How does a small protein cover a greasy patch surrounded by charges of both signs? That is the problem at this site on the bacterial ribonuclease VapC, where phenylalanines, leucines and valines lie among lysines, glutamates and an arginine.

Target sequence: MILVDTSAWIDFFRGRRPLAEMVQQSLEANQVAICGPVMTEILRGFKSEKERNVVLPLLEGCRFLSQPDRLWEDAGNCGFHLRRIGKTVKTLDLLIACYAMAHSATILTSDGDFALMKKAGLDIGILP

Starting minibinder: GKEMSEEEAEARFFKRQVVRIIYELIRAIFAYDDGDMDEEEFREKLKKLLKELKKIRRKVKSSSGDVSEKIEKIIEKLIRIVEFLLR

Modelled complex:
């Protein structure tokens, strides 16, 4: 199961390789998951109803990951601990990582925040 | 596991075709909104994709299996989207 983050979705929409191809292949294999934070970022980013109307049915066909029980506390605590070792990551990336851990999903992303989190000890898988 | 059934193989084939068409449609819409494709190019692309969608719809309707019902619903929705854009 592959949790596609916002950076990978944007690359897919814009045809940017290699992530666009990886997202396409994951969709073809019925392996794509989406979580609330990613859904929110995509929905607010549309420039037109045309974009929304074609993308939304695609997202509705993906596996929607339920909110983890301690999402807010775990994300907040993770961000706190990262800052104590000199690393700052975006709040939404902390939330996405918590979804991935709770659901044992591998994150498909071009965002370096996830590599930082993994290096700091979070049990997350990252592609590529 | 067992080898993939003919129904599973057919469903995967149609899924791949649908995903490719969705990707091409998304790319056309985003290119048009970004100003990288003019209205004539956009409408020509939409007409081509509509023909492909209708062709796949016929193939899916002639196939057997419960998996093809989900794919057919996606195709119908995509056809309605493209037809609306062509108005």
């Amino acid at each position: 199961m592959i949790l596609v983050d916002t950076s990978a979705w944007i690359d897919f929409f814009r045809g940017r390789r290699p992530l666009a191809e990886m997202v396409q292949q994951s969709l073809e294999a019925n392996q794509v998951a989406i979580c609330g934070p990613v859904m929110t970022e995509i929905l607010r980013g549309f420039k037109s109803e045309k974009e929304r109307n074609v993308v939304l049915p695609l997202l509705e066909g993906c596996r929607f990951l339920s909110q983890p029980d301690r999402l807010w506390e775990d994300a907040g605590n993770c961000g706190f601990h990262l800052r104590r070792i000199g690393k700052t990551v975006k709040t939404l990336d902390l939330l996405i990582a918590c979804y991935a851990m709770a659901h044992s999903a591998t994150i498909l992303t071009s965002d370096g925040d996830f590599a930082l989190m993994k290096k700091a000890g979070l049990d997350i898988g990252i592609l590529p | 596991g067992k080898e993939m059934s003919e129904e599973e193989a057919e469903a995967r084939f149609f899924k791949r075709q649908v995903v490719r068409i969705i990707y091409e449609l998304i790319r056309a819409i985003f290119a048009y909104d970004d100003g990288d494709m003019d209205e004539e190019e956009f409408r020509e692309k939409l007409k081509k994709l509509l023909k492909e969608l209708k062709k796949i719809r016929r193939k899916v309707k002639s196939s057997s299996g419960d998996v093809s019902e989900k794919i057919e619903k996606i195709i119908e929705k995509l056809i309605r989207i493209v037809e609306f854009l062509l108005r």

All structures and binding outcomes here are computed, not measured.

The 87-residue binder lays helix 1 across the site, with support from helices 2 and 3. Each variant is made from the incumbent, the best design so far. Replacements are always in the binder, and target residues are marked as VapC's.

## Variant 1

Q: Is the K15E, Y23I, D33E variant stronger or weaker than the incumbent?

A: Weaker, the prediction says. On helix 1, E15 lets go of VapC's E28, plausibly through repulsion, and neighbouring R16 loses its salt bridge there. E33 keeps the hydrogen bond to VapC's S48 but not the bridge to K50. I23 still meets VapC's F12 and adds Q24.

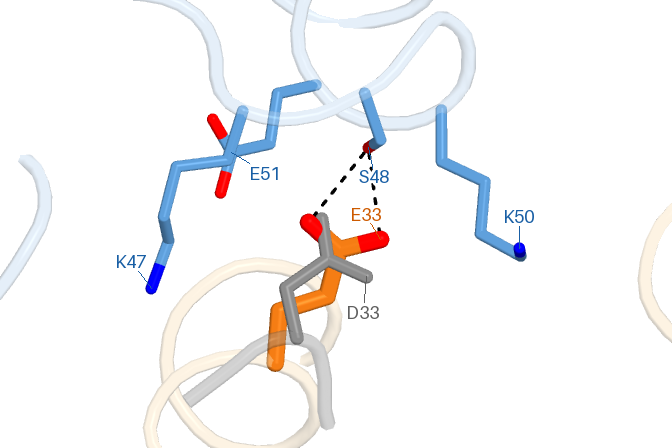
D33E, with the old side chain gray, the new one orange, and VapC's K47, S48, K50 and E51 blue. These views use one predicted model apiece and draw its polar contacts as dashes; the description keeps to bonds found in a majority of the models.

## Variant 2

Q: In which direction do Y32F, K55A and I81A push binding?

A: Nowhere; predicted binding stays about level, and the incumbent remains. F32 rests against VapC's K50 as tyrosine does, suggesting the hydroxyl is dispensable. Position 55 on helix 2 has no lasting target contact, and position 81 on helix 3 only grazes VapC either way.

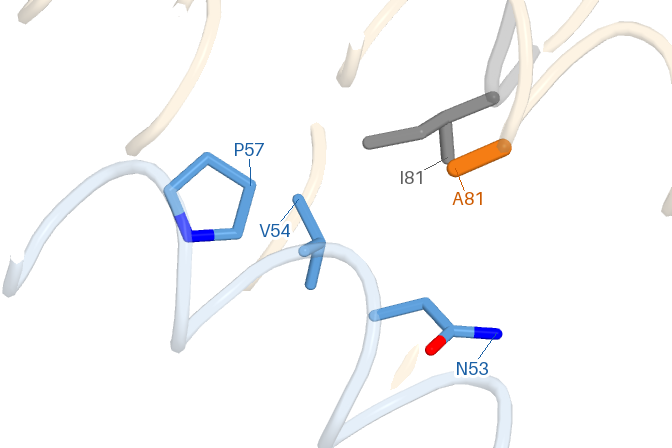
I81A with VapC's N53, V54 and P57.

## Variant 3

Q: Can I order F30L, D34G and L85N without worrying about binding?

A: No, binding is predicted to drop. F30 on helix 1 nestles among VapC's F13, R14, E51 and V55, whereas the smaller leucine reaches only F13. Glycine at 34 gives up salt bridges to VapC's R14 and K47. Either loss could matter. N85 stays against VapC's K50.

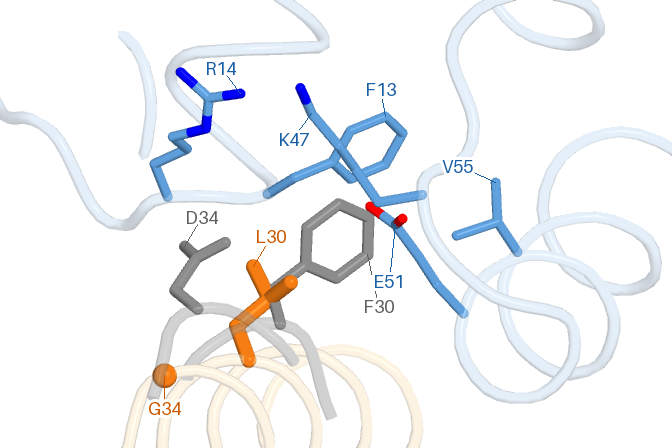
F30L and D34G with VapC's F13, R14, K47, E51 and V55.

## Variant 4

Q: With R16N, L25M and F42Y, does the binder hold on any differently?

A: Yes, its modelled hold weakens. Neutral N16 touches VapC's E28 but cannot form arginine's salt bridge. On helix 2, Y42 only brushes VapC's K50, where phenylalanine sits snugly. M25 preserves the contact with VapC's V54.

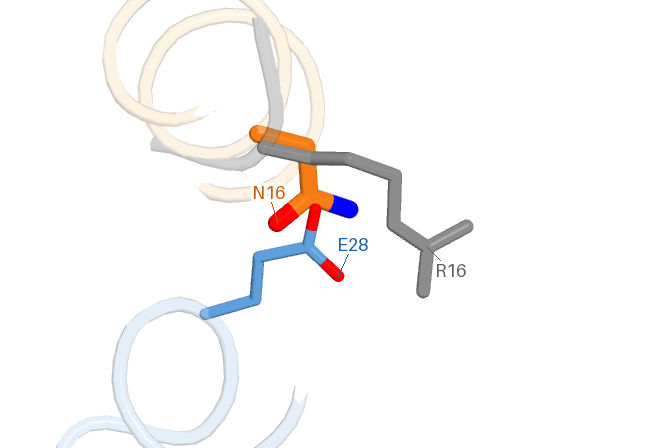
R16N with VapC's E28.

## Variant 5

Q: Does the R27D, F30Y, D33Y variant lose or gain affinity?

A: It loses a great deal of predicted affinity. R27, on helix 1, hydrogen-bonds to the backbone of VapC's F13 and lies along R14 and G15; the short aspartate does neither. Y33 forfeits the hydrogen bond to VapC's S48 and the bridge to K50. Y30 gains a hydrogen bond to VapC's E51 but leaves V55.

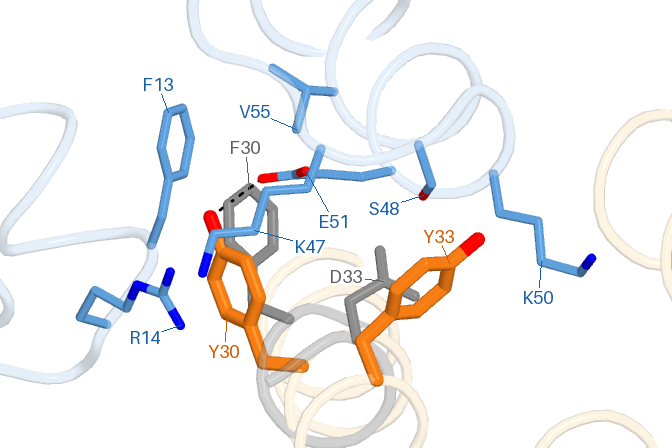
F30Y and D33Y with VapC's F13, S48, K50, E51 and V55.

## Variant 6

Q: Gain, loss or no change from R16L, D34N and L85F?

A: A large predicted loss. N34 has nearly aspartate's shape but no charge, and the bridges to VapC's R14 and K47 vanish. L16 touches VapC's E28 without bridging, while F85 stays on VapC's K50. Lost charge pairing seems the likeliest explanation.

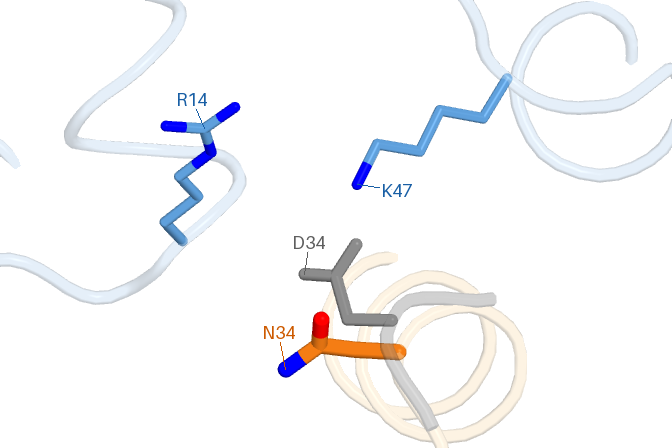
D34N with VapC's R14 and K47.

## Variant 7

Q: Do I22L, D33Y and D34Q make a stronger binder or a weaker one?

A: A much weaker one, as modelled. L22 keeps isoleucine's contact with VapC's L58, so suspicion falls on losing the aspartates. Y33 merely leans on VapC's K50, without the salt bridge or the S48 hydrogen bond, and Q34 finds no stable partner.

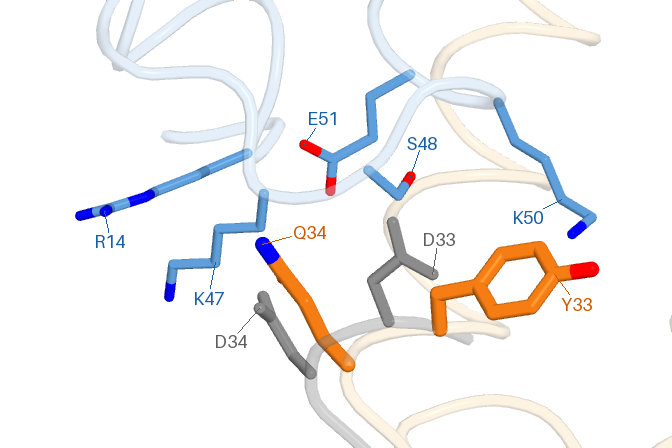
D33Y and D34Q with VapC's R14, K47, S48 and K50.

## Variant 8

Q: Which way do K15E, R16I and D34I push binding?

A: Sharply downward in the prediction. E15 leaves VapC's E28, I16 cannot bridge to it, and I34 abandons VapC's R14 and K47. The unchanged F30 also slips off VapC's F13, E51 and V55, so the charged residues may help seat the hydrophobic centre.

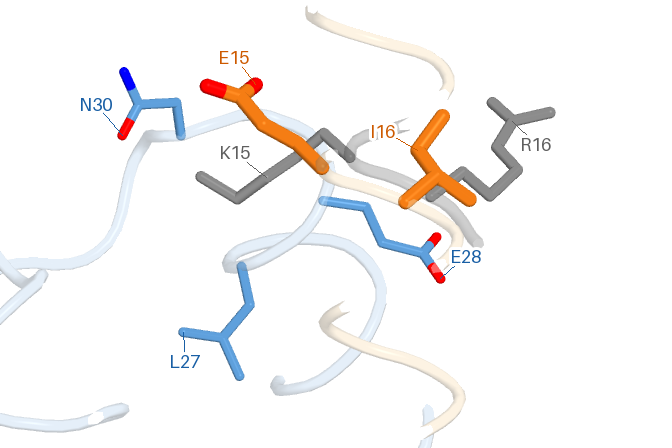
K15E and R16I with VapC's L27, E28 and N30.

## Variant 9

Q: Can I adopt F30Y, D34N and F42E without losing binding?

A: No, expect a steep drop. N34 again loses the bridges to VapC's R14 and K47, and Y30 again trades VapC's V55 for a hydrogen bond to E51. E42 now forms a salt bridge with VapC's K50, apparently too little compensation.

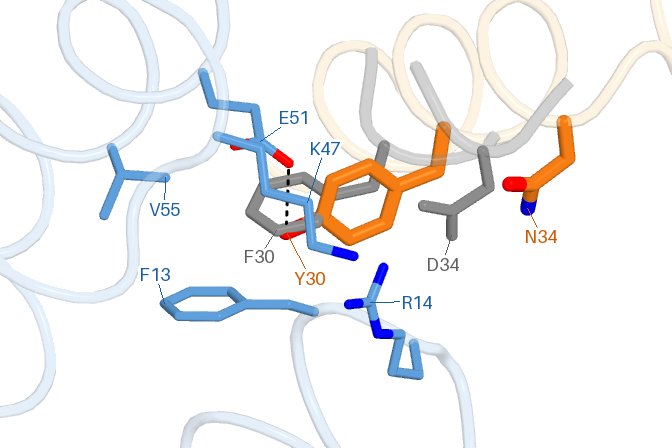
F30Y and D34N with VapC's R14, K47, E51 and V55.

## Variant 10

Q: If we swap in K15N, V18M and L85E, does the hold change?

A: Yes, the binder is predicted to hold on better, and this becomes the incumbent. Where lysine simply rests on VapC's E28, N15 hydrogen-bonds to the backbone of VapC's L27 and E28. On helix 3, E85 adds a salt bridge to leucine's contact with VapC's K50, while binder D33 loses its own. M18, like valine, makes no lasting contact. The new polar interactions plausibly explain the gain, though neither replacement is tested alone.

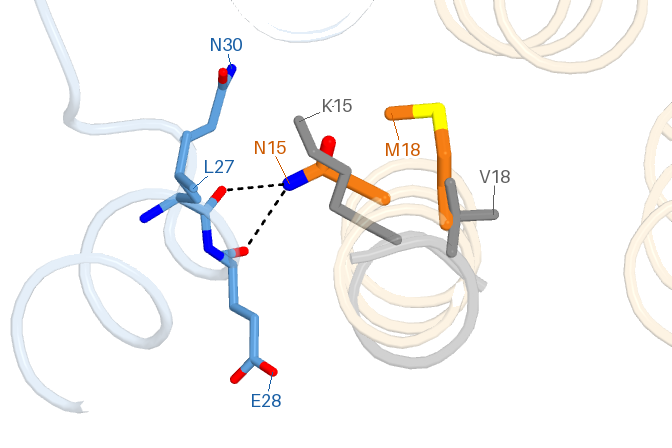
K15N and V18M with VapC's L27, E28 and N30.

## Variant 11

Q: Do F30V, F42W and K77F lose or gain affinity against the new incumbent?

A: They lose predicted affinity. The incumbent's F30 contacts VapC's F13, F46, E51 and V55, but valine only skims F13 and E51, probably being too small. On helix 3, F77 exchanges a salt bridge with VapC's E60 for contact with P57. W42 remains against VapC's K50.

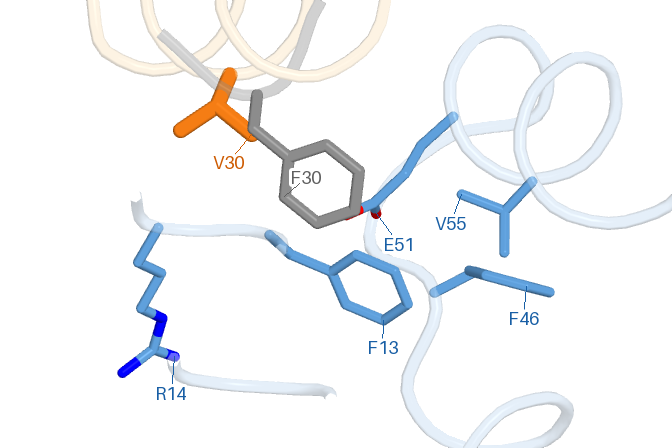
F30V with VapC's F13, F46, E51 and V55.

## Variant 12

Q: Gain, loss or no change from I29D, I74M and K77Y?

A: A large computed loss. I29 on helix 1 fits against VapC's K50, E51 and V54. Aspartate bridges to K50 but loses the others, and its charge probably suits this partly greasy spot poorly. M74 and Y77 both meet VapC's P57, with Y77 trading the bridge to VapC's E60 for a hydrogen bond to the N53 backbone.

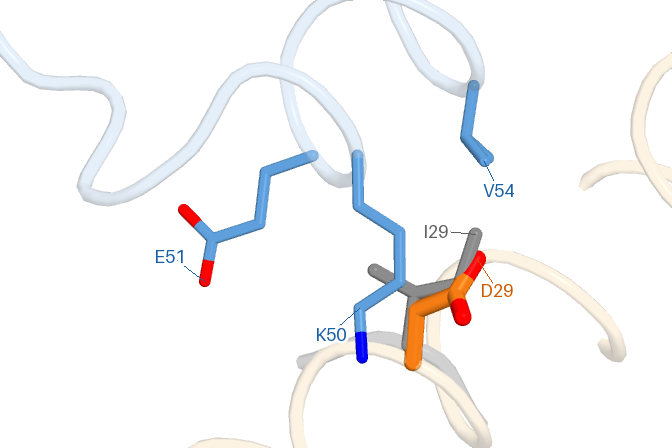
I29D with VapC's K50, E51 and V54.

## Variant 13

Q: Is the R16I, I22Y, R27W variant stronger or weaker?

A: Weaker, by prediction. I16 loses VapC's E28 altogether. W27 shifts the backbone hydrogen bond from VapC's F13 to F12 and leaves R14 and G15. Y22 adds hydrogen bonds to the backbone of VapC's V54 and L58, but binder N15 loses its own bonds, hinting that the bulky rings reseat helix 1.

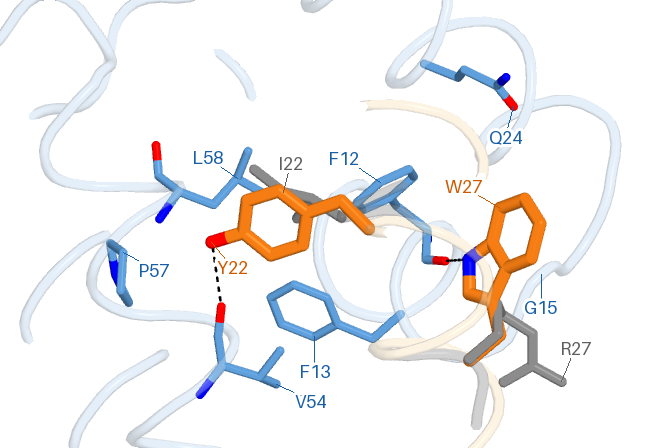
R27W and I22Y with VapC's F12, F13, V54 and L58.

## Variant 14

Q: In which direction do I29V, K77R and I81A push binding?

A: Upward in the prediction, making this the incumbent. V29 stays hydrophobic and retains VapC's K50, E51 and V54. R77 keeps the bridge to VapC's E60 and also lies against P57, while binder K70 gains a hydrogen bond to the backbone of VapC's G61. A81 still meets VapC's N53. Helix 3 may be settling in better, but no single replacement can claim the credit.

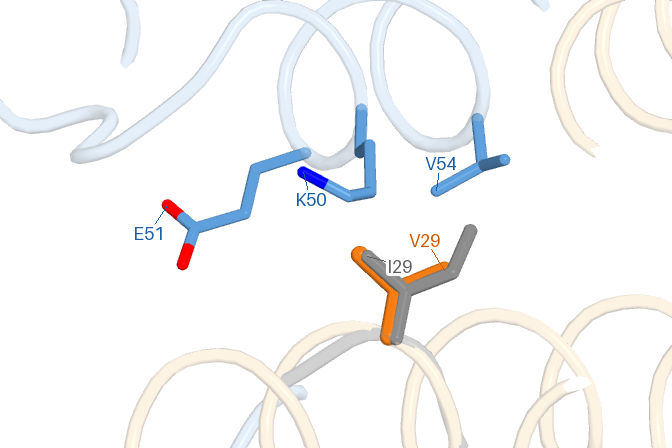
I29V with VapC's K50, E51 and V54.

## Variant 15

Q: Can I order M37I, I56L and I75V without losing binding?

A: Yes, binding is expected to hold about steady, and the incumbent stays. These positions, in a loop, helix 2 and helix 3 respectively, have no persistent contact with VapC before or after.

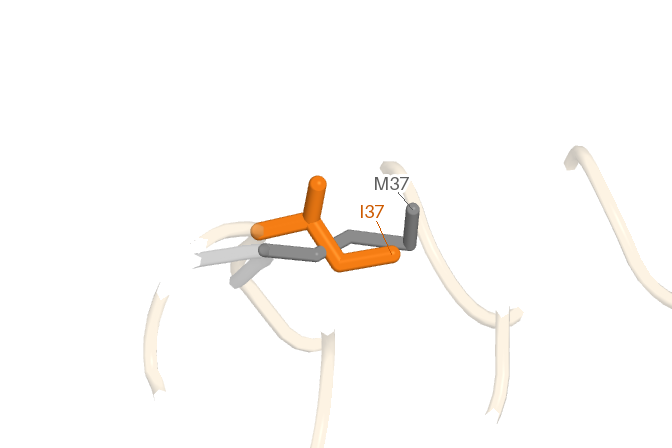
M37I, with no VapC residue close enough to draw.

## Variant 16

Q: With F30Y, F42L and R77K, does the binder grip any differently?

A: Yes, its predicted grip loosens. Y30 once more hydrogen-bonds to VapC's E51 and loses V55, and binder D34 loses its bridge to VapC's K47. L42 still meets VapC's K50, and K77 keeps VapC's P57 and E60, so the contacts point tentatively to the tyrosine.

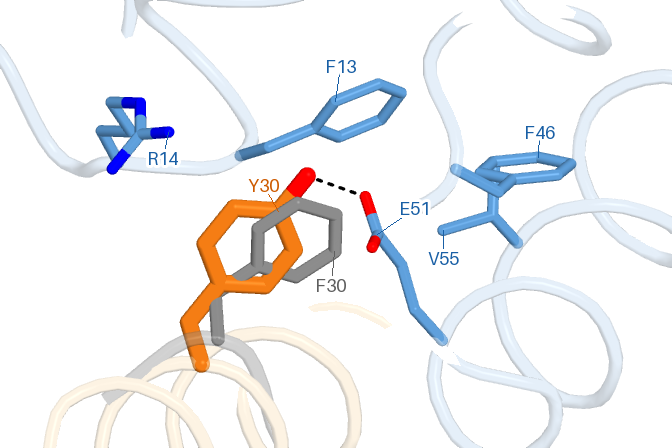
F30Y with VapC's F13, R14, E51 and V55.

## What VapC wants from a binder

The best design overall is variant 14. It carries K15N, V18M, I29V, K77R, I81A and L85E, and is predicted to bind better than the start, with a confidently modelled interface.

Final sequence: GKEMSEEEAEARFFNRQMVRIIYELIRAVFAYDDGDMDEEEFREKLKKLLKELKKIRRKVKSSSGDVSEKIEKIIERLIRAVEFELR

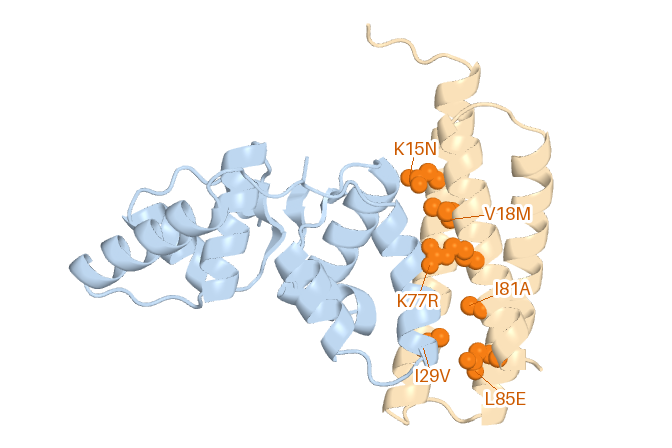
The final complex, with VapC pale blue, the binder pale orange and side chains that differ from the start as orange spheres.

Because replacements come in groups, lessons about single positions are inferences. The predictions favor a hydrophobic face on helix 1, built from V19, I22, Y23, L25, I26, V29 and F30, over VapC's F12, F13, L27, V54, V55 and L58. Position 29 suits valine or isoleucine. Position 30 appears to need phenylalanine, since every variant with leucine, valine or tyrosine there fares worse.

Around that face, they favor matched polar partners: D34 for VapC's R14 and K47, D33 for its S48, R27 for its F13 backbone, and N15 and R16 for the region of its E28. On the supporting helices, F42 and E85 sit against VapC's K50, and R77 spans VapC's P57 and E60.

The predictions argue against removing the charge at 16 or 34, replacing the short aspartate at 33, or putting an acid at 15, 27 or 29. They also caution against accepting a new hydrogen bond or salt bridge when the price is hydrophobic contact at the centre of the site.